# Mutating a minibinder against a DUF4329 domain-containing protein

The binder covered a surface built mostly of β-strands on a DUF4329 domain-containing protein from Dehalococcoides mccartyi. Aliphatic and aromatic side chains lay across this surface, with charged residues and loops around them. The binder, a 92-residue minibinder, met it mainly with strands of its own.

Target sequence: MEREIGVLICKSHQGRLSAGPPAHGDRDSVKVPVKCPAGTDPVALWHTHPSGSLRLSSTDVQTGKDHQIPYICVSNGKKGSTRCYKIKRD

Starting binder: DDDSTAIVKLPLLGETFIFEVDFKKKEVIIINQGKEKVKFDKDEPKAVNFKYKNRTLLMVVFLGDDGTLTILIIDVGSDEINFSARSVKKKQ

Predicted starting complex, target first:
Amino acid sequence: MEREIGVLICKSHQGRLSAGPPAHGDRDSVKVPVKCPAGTDPVALWHTHPSGSLRLSSTDVQTGKDHQIPYICVSNGKKGSTRCYKIKRD
Amino acid sequence: DDDSTAIVKLPLLGETFIFEVDFKKKEVIIINQGKEKVKFDKDEPKAVNFKYKNRTLLMVVFLGDDGTLTILIIDVGSDEINFSARSVKKKQ
């Protein structure tokens, strides 16, 4: 079984996008460090579901809320399908 | 013949973006959009912005420790994000 992979996407004040180092997890979870380069802020956290599911877990949603990441995106890799969820701030 | 290359297709914004991967040269080329080229290396993401119809998109490419190359393309708008990703592994 393939492991989950995740990447943090960051955005500069000028609108340039960048990506952090990929993180590798296990079959059903991955911990992506939420740390953007200086001068940038997180805009999206992307990760894969080897199962093929495009649904977020409660942990995924909570990560987005805890780190104020506007979008969490999930891909199933093999089909190129991706779904992004907007995370509401409190 | 050339087991070191692969074609990857990613849907985004109603289009199909086509990438040629060369595992020997460690390059990814967008072959149907201005032929932007990105070199990749193990465990280090390479990111480049590229243009599509007055939009600037981000391409991210990285090679995992198991030899799997992942290509992501991202469009970030004011109120939405569009994201497509696929992985491919070199045939042995």

Every structure and outcome here is computational, so prediction rather than experiment decided how each mutant ranked. All mutations were in the binder, and each mutant was made from the running best and compared with it.

## 1. F62Y

The F62Y mutant ranked lower. On binder strand 6, F62 had packed against target I5, V7, P22 and W46. Tyrosine may have brought a hydroxyl into this nonpolar patch without a partner, but the mutant could not be placed reliably enough to tell.

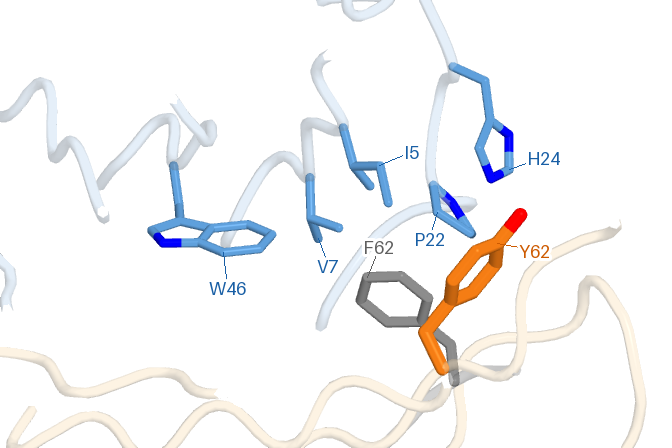
F62Y laid onto the earlier pose, with the old side chain gray, the new one orange, and target I5, V7, P22, H24 and W46 blue. Here and below, any dashes link polar atoms that lie close in one sampled model; the text counts only contacts that most of the models share.

## 2. D43N and E80S

With D43N and E80S, computed binding went up, and the pair became the running best. Loop residue 43 went from grazing target P22 and H24 to grazing only H24, while loop residue 80 kept its backbone hydrogen bond to target Y71. Both mutations removed a negative charge, but the contacts did not explain the gain.

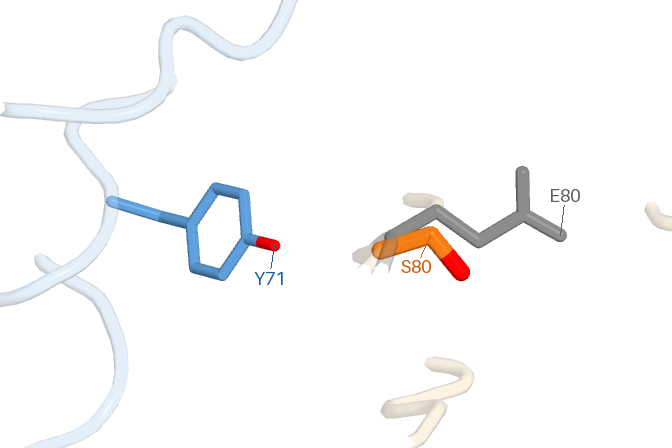
E80S beside target Y71.

## 3. A47V

A47V lowered computed binding. The alanine, on strand 5, had only brushed target A19. Branched valine may have needed more room than was available, though its position was uncertain.

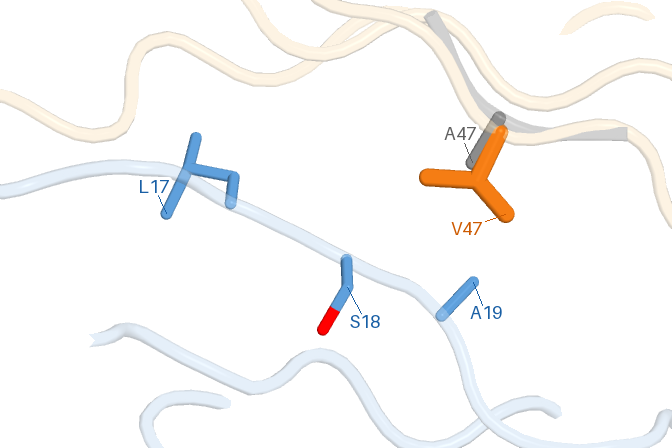
A47V laid onto the earlier pose, near target L17, S18 and A19.

## 4. N49F, D79A and A85F

Together, N49F, D79A and A85F ranked far lower. Binder N49 had packed on target R16 and hydrogen-bonded to the L17 backbone, the backbone of binder D79 had bonded to target Y71, and binder A85 had rested on target W46. The new rings may have crowded the interface, but no dependable pose emerged and no single mutation could be blamed.

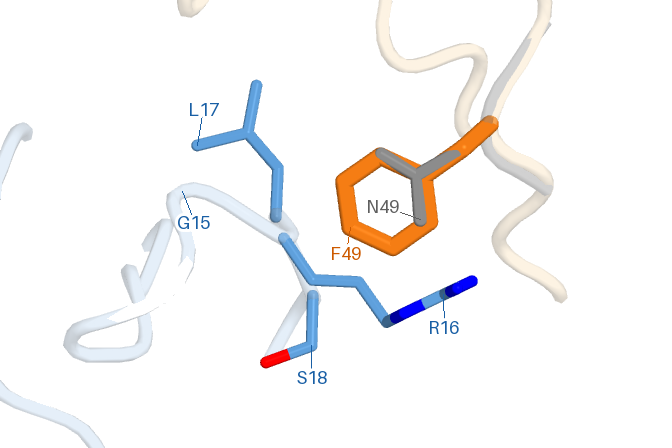
N49F laid onto the earlier pose, near target G15, R16, L17 and S18.

## 5. V60S, I74Y and R86Q

Computed binding fell sharply with V60S, I74Y and R86Q. Binder V60 had packed on target A19, while I74 had lightly touched target I9 and L17, and R86 target K79 and G80. Polar serine and bulky tyrosine may have suited the aliphatic patch poorly, but the arrangement of the complex was unresolved.

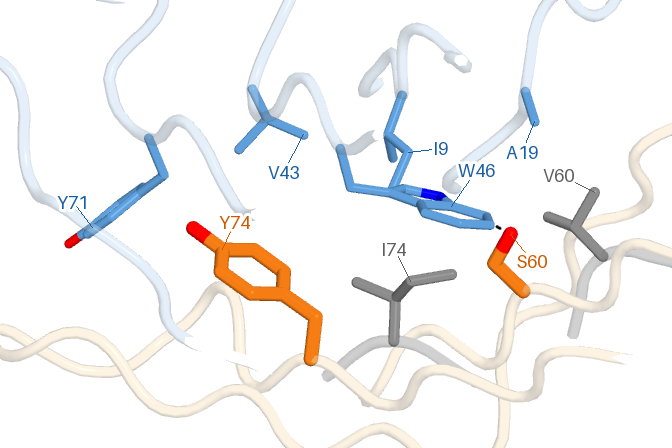
I74Y and V60S with target I9, A19, V43, W46 and Y71.

## 6. T56D

T56D ranked higher and was carried forward. The threonine on strand 6 had made no consistent target contact, whereas aspartate just reached target G15, R16 and L17. Attraction to the positive R16 was a plausible reason, although no salt bridge appeared. Elsewhere, binder V60 lost its packing on target A19.

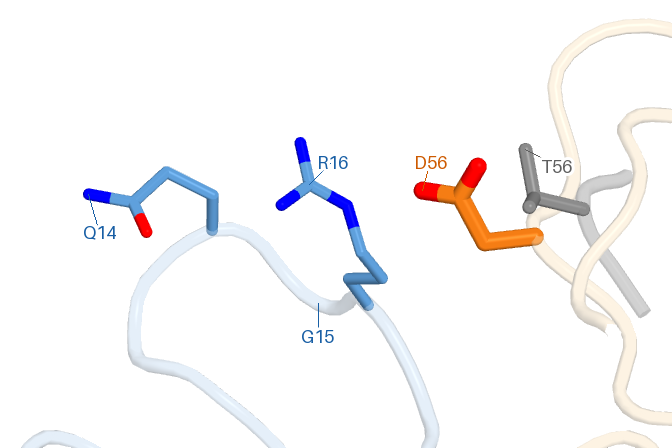
T56D near target Q14, G15 and R16.

## 7. A47V

On the updated running best, A47V ranked far lower. A light touch between alanine and target A19 again gave way to an uncertain pose. The repeat supported the inference that this spot suited a small side chain.

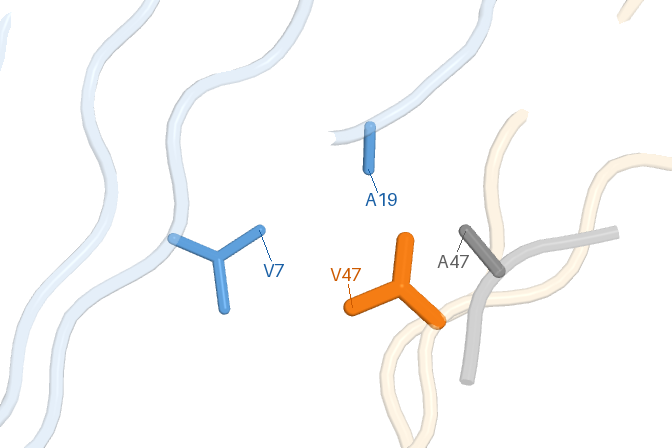
A47V beside target V7 and A19.

## 8. N49S, D65S and I81D

N49S, D65S and I81D sent computed binding far down. Binder N49 had bonded to the target L17 backbone, D65 had skimmed target M1, and I81 had packed on target Y71 and C84. Putting a charge against that ring and cysteine was probably costly, but this was untested alone and the model found no convincing placement.

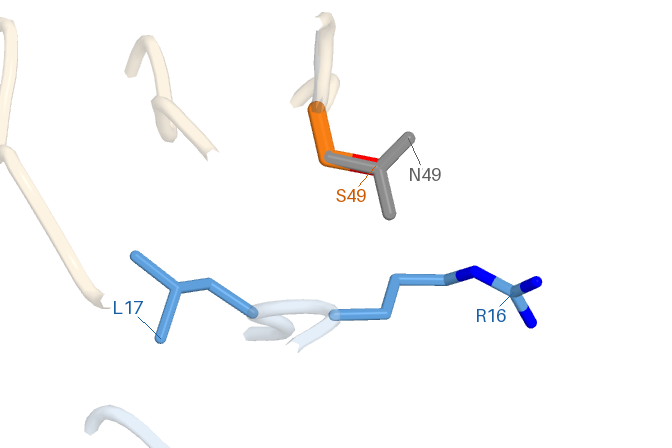
N49S laid onto the earlier pose, near target R16 and L17.

## 9. R86K

R86K left the ranking essentially unchanged and was not kept. On strand 8, arginine had grazed target G80, and lysine, also positive, grazed target G77, K78 and K79. Binder F83 gained packing on target I9 and A44 while binder S80 lost its bond to target Y71, changes that may have offset each other.

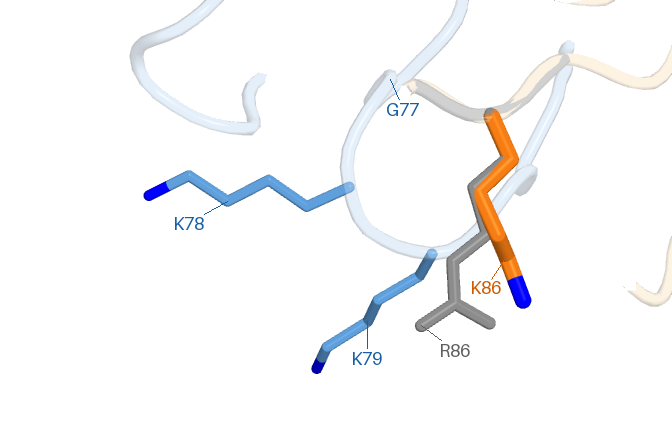
R86K near target G77, K78 and K79, with the old binder laid onto the new pose.

## 10. V76Y

Computed binding went down with V76Y. On strand 7, valine had packed on target L17 and V43 and made a backbone hydrogen bond to target K11. Tyrosine added packing on target K11 and Y71, but the bond was gone. The site seemed to fit a compact side chain better, despite the ring's wider reach.

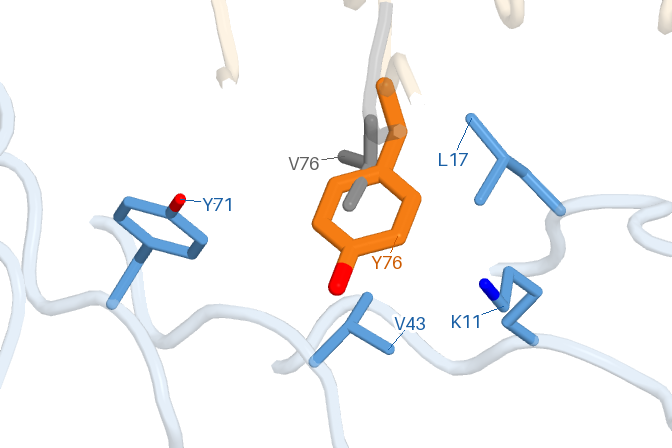
V76Y among target K11, L17, V43 and Y71.

## 11. V60I

The V60I mutant ranked higher and became the running best. Valine no longer had a steady target contact, whereas the longer isoleucine packed on target W46, probably filling a nonpolar gap beside the indole. Binder S87 also gained a hydrogen bond to the target G80 backbone, while binder D65 came near the like-charged target E2.

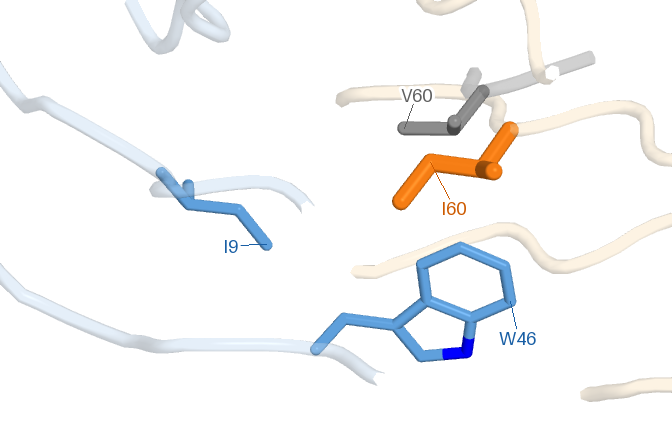
V60I with target I9 and W46.

## 12. F62Y, I81L and A85S

F62Y, I81L and A85S raised computed binding, and all were carried forward. Binder Y62 kept phenylalanine's packing on target I5, W46 and T48 and added a hydrogen bond to target E2. L81 preserved the packing on target Y71 and C84. S85 turned alanine's faint contacts into hydrogen bonds with target T82 and the G80 backbone, and binder D65 gained a backbone bond to E2.

F62Y alone had ranked lower in mutant 1. Its hydroxyl now had a partner, which may have mattered, but the other mutations could equally have supplied the gain.

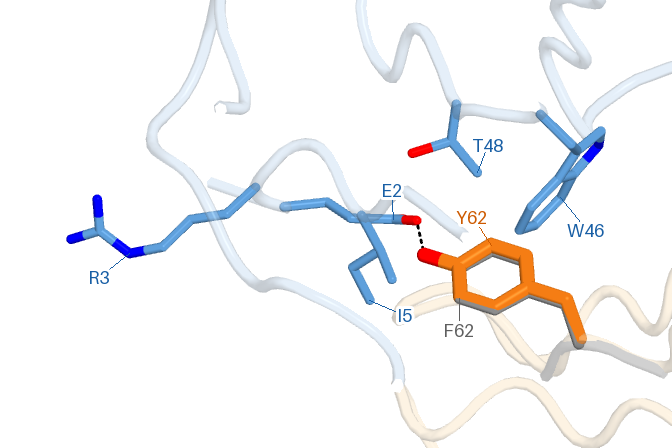
F62Y among target E2, R3, I5, W46 and T48.

## 13. V76Q and D79S

The mutant carrying V76Q and D79S ranked far lower. Binder V76 had packed on target L17, V43 and Y71 and bonded through its backbone to K11, while the D79 backbone had bonded to Y71. Polar glutamine probably matched the hydrophobic cluster badly, though the pose was unreliable and D79S may have contributed.

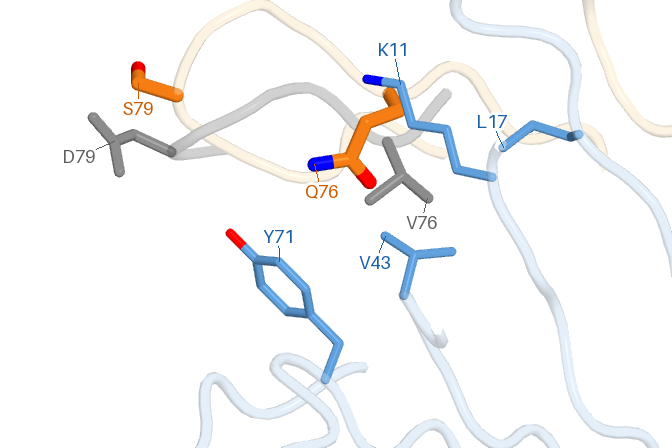
V76Q and D79S near target K11, L17, V43 and Y71.

## 14. N49V, L58V and T70V

Computed binding held steady with N49V, L58V and T70V, so the running best stayed. Binder residue 49 traded hydrogen bonds to target R16 and the L17 backbone for packing on L17 and S18. The shorter V58 kept target I9 and L17 but lost S18, and residue 70 moved from brushing target G77 to packing on G80. Binder D56 gained a bond to the L17 backbone, perhaps standing in for N49, while some packing elsewhere was lost.

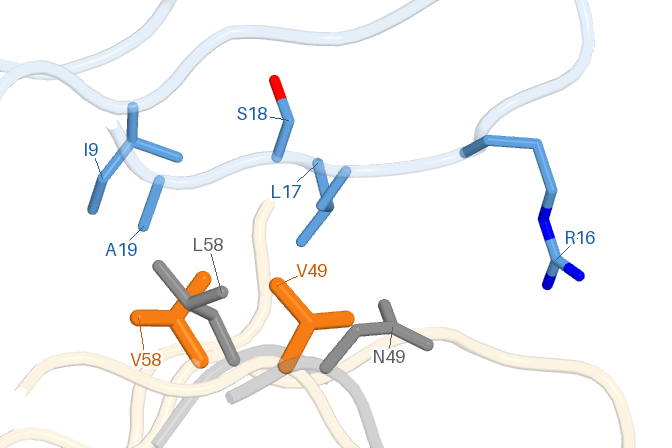
L58V and N49V with target I9, R16, L17, S18 and A19.

## 15. M59L and S80E

M59L with S80E ranked level with the running best and was set aside. Binder residue 59 had no regular target contact in either form. Residue 80 bonded to target Y71 through its backbone either way, which could explain the indifference to its side chain.

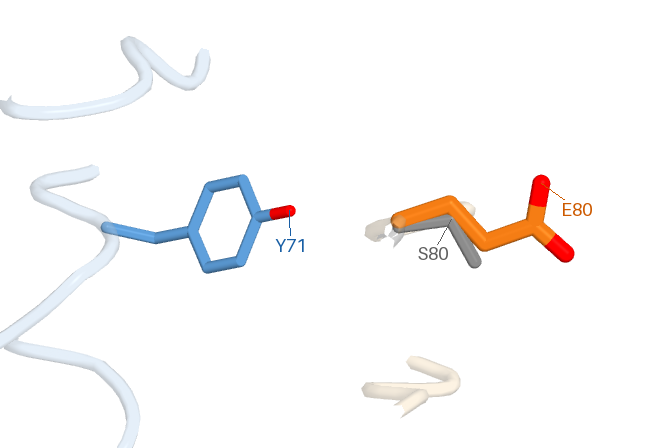
S80E beside target Y71.

## 16. E20D

E20D made no real difference to computed binding and was not adopted. Neither acid engaged the target from binder strand 2, so shortening it had little to disturb.

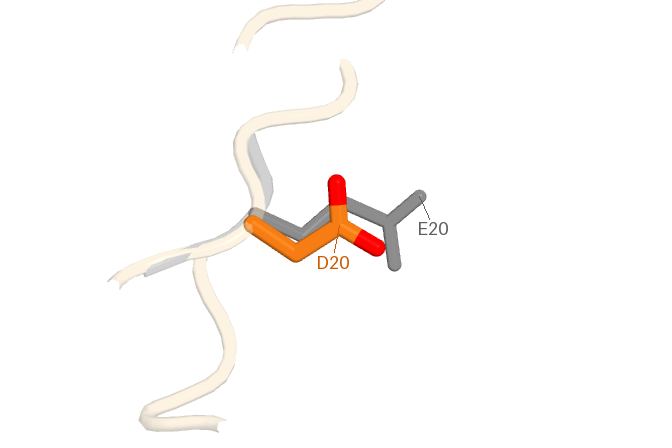
E20D, with no target residue close enough to draw.

## 17. A47V, I73L and D75S

Combining A47V, I73L and D75S gave a lower rank. Binder V47 packed on target V7 and A19, where alanine had only skimmed A19. On strand 7, residue 73 stayed out of contact and residue 75 lost its light touch on target L17. Some contacts formed elsewhere, but binder P45, N49 and V76 lost packing on target V7, R16 and Y71, respectively. Valine may have displaced its neighbors, in keeping with its earlier losses.

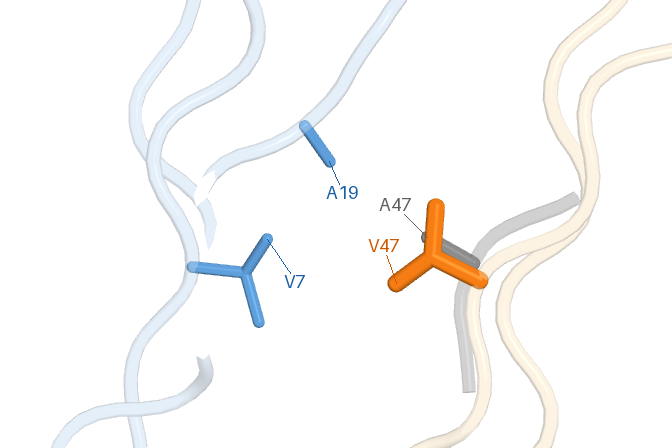
A47V against target V7 and A19.

## 18. G64M, V76Y and S87Q

Computed binding dropped steeply with G64M, V76Y and S87Q. Binder M64 packed on target E2 and G77, where glycine had just touched E2. Y76 kept valine's contacts, including the K11 bond, and added packing on target K11. Q87 still bonded to the target G80 backbone but no longer to G77, and binder S80 lost its bond to target Y71. Contacts were gained elsewhere too, so they did not readily explain the size of the drop, though crowding was possible.

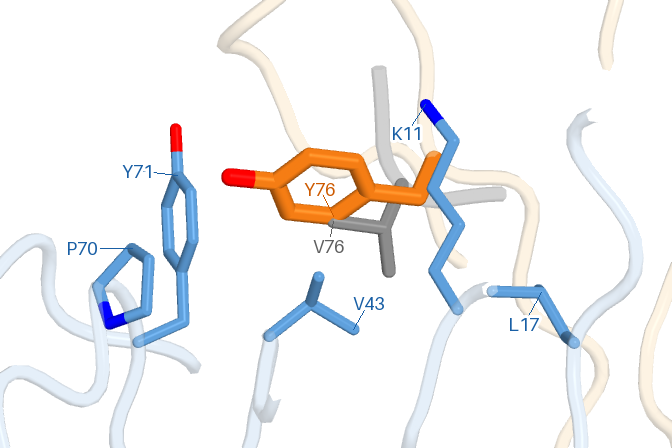
V76Y among target K11, L17, V43, P70 and Y71.

## 19. E44D

The E44D mutant ranked about the same and was not kept. This loop residue had grazed target P22 and H24, and the shorter acid grazed only P22. Binder N43 gained packing on target I5 without evident benefit.

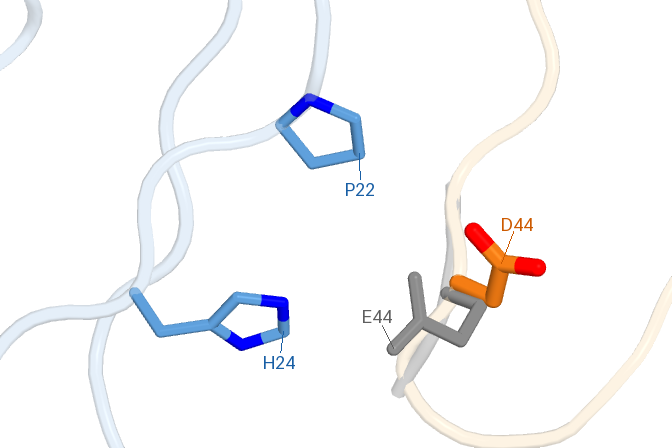
E44D near target P22 and H24.

## The final design

Mutant 12 was the overall best, carrying D43N, T56D, V60I, F62Y, E80S, I81L and A85S. It ranked far higher than the start, and its interface was predicted with confidence.

Final binder: DDDSTAIVKLPLLGETFIFEVDFKKKEVIIINQGKEKVKFDKNEPKAVNFKYKNRDLLMIVYLGDDGTLTILIIDVGSDSLNFSSRSVKKKQ

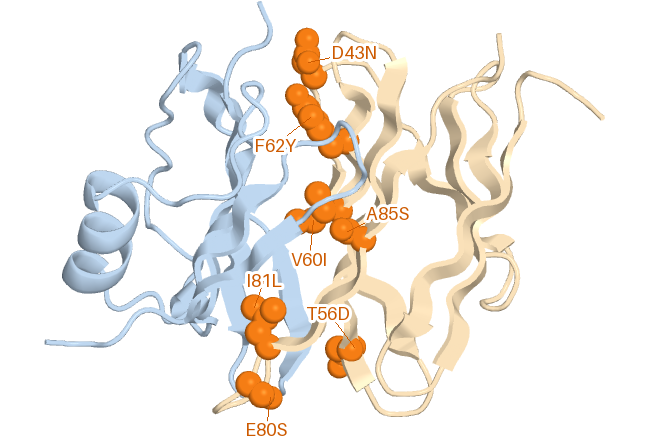
The final complex, with the target pale blue, the binder pale orange and the side chains that differ from the start as orange spheres.

## What the predictions favored

The predictions favored a close-fitting hydrophobic center. Binder P45, I60, Y62 and L72 covered target W46, with isoleucine preferred to valine at 60. Binder L58 and I74 met target I9, and a compact V76 sat against target L17, V43 and Y71. Leucine or isoleucine at binder 81 suited target Y71 and C84, with binder F83 also on C84.

Around that center, they favored an acid at binder 56 near target R16, and serines at 85 and 87 bonding to the target's G77–G80 loop. Tyrosine at 62 reached target E2 but ranked higher only alongside I81L and A85S. The backbones of binder 79 and 80 bonded to target Y71, with serine or glutamate tolerated at 80.

The clearest things to avoid were valine at binder 47 and tyrosine at 76, each of which lowered computed binding on its own. Polar replacements at 60, 76 or 81, rings at 49, 74 or 85, and loss of D79 also warranted caution, although they appeared only in combinations.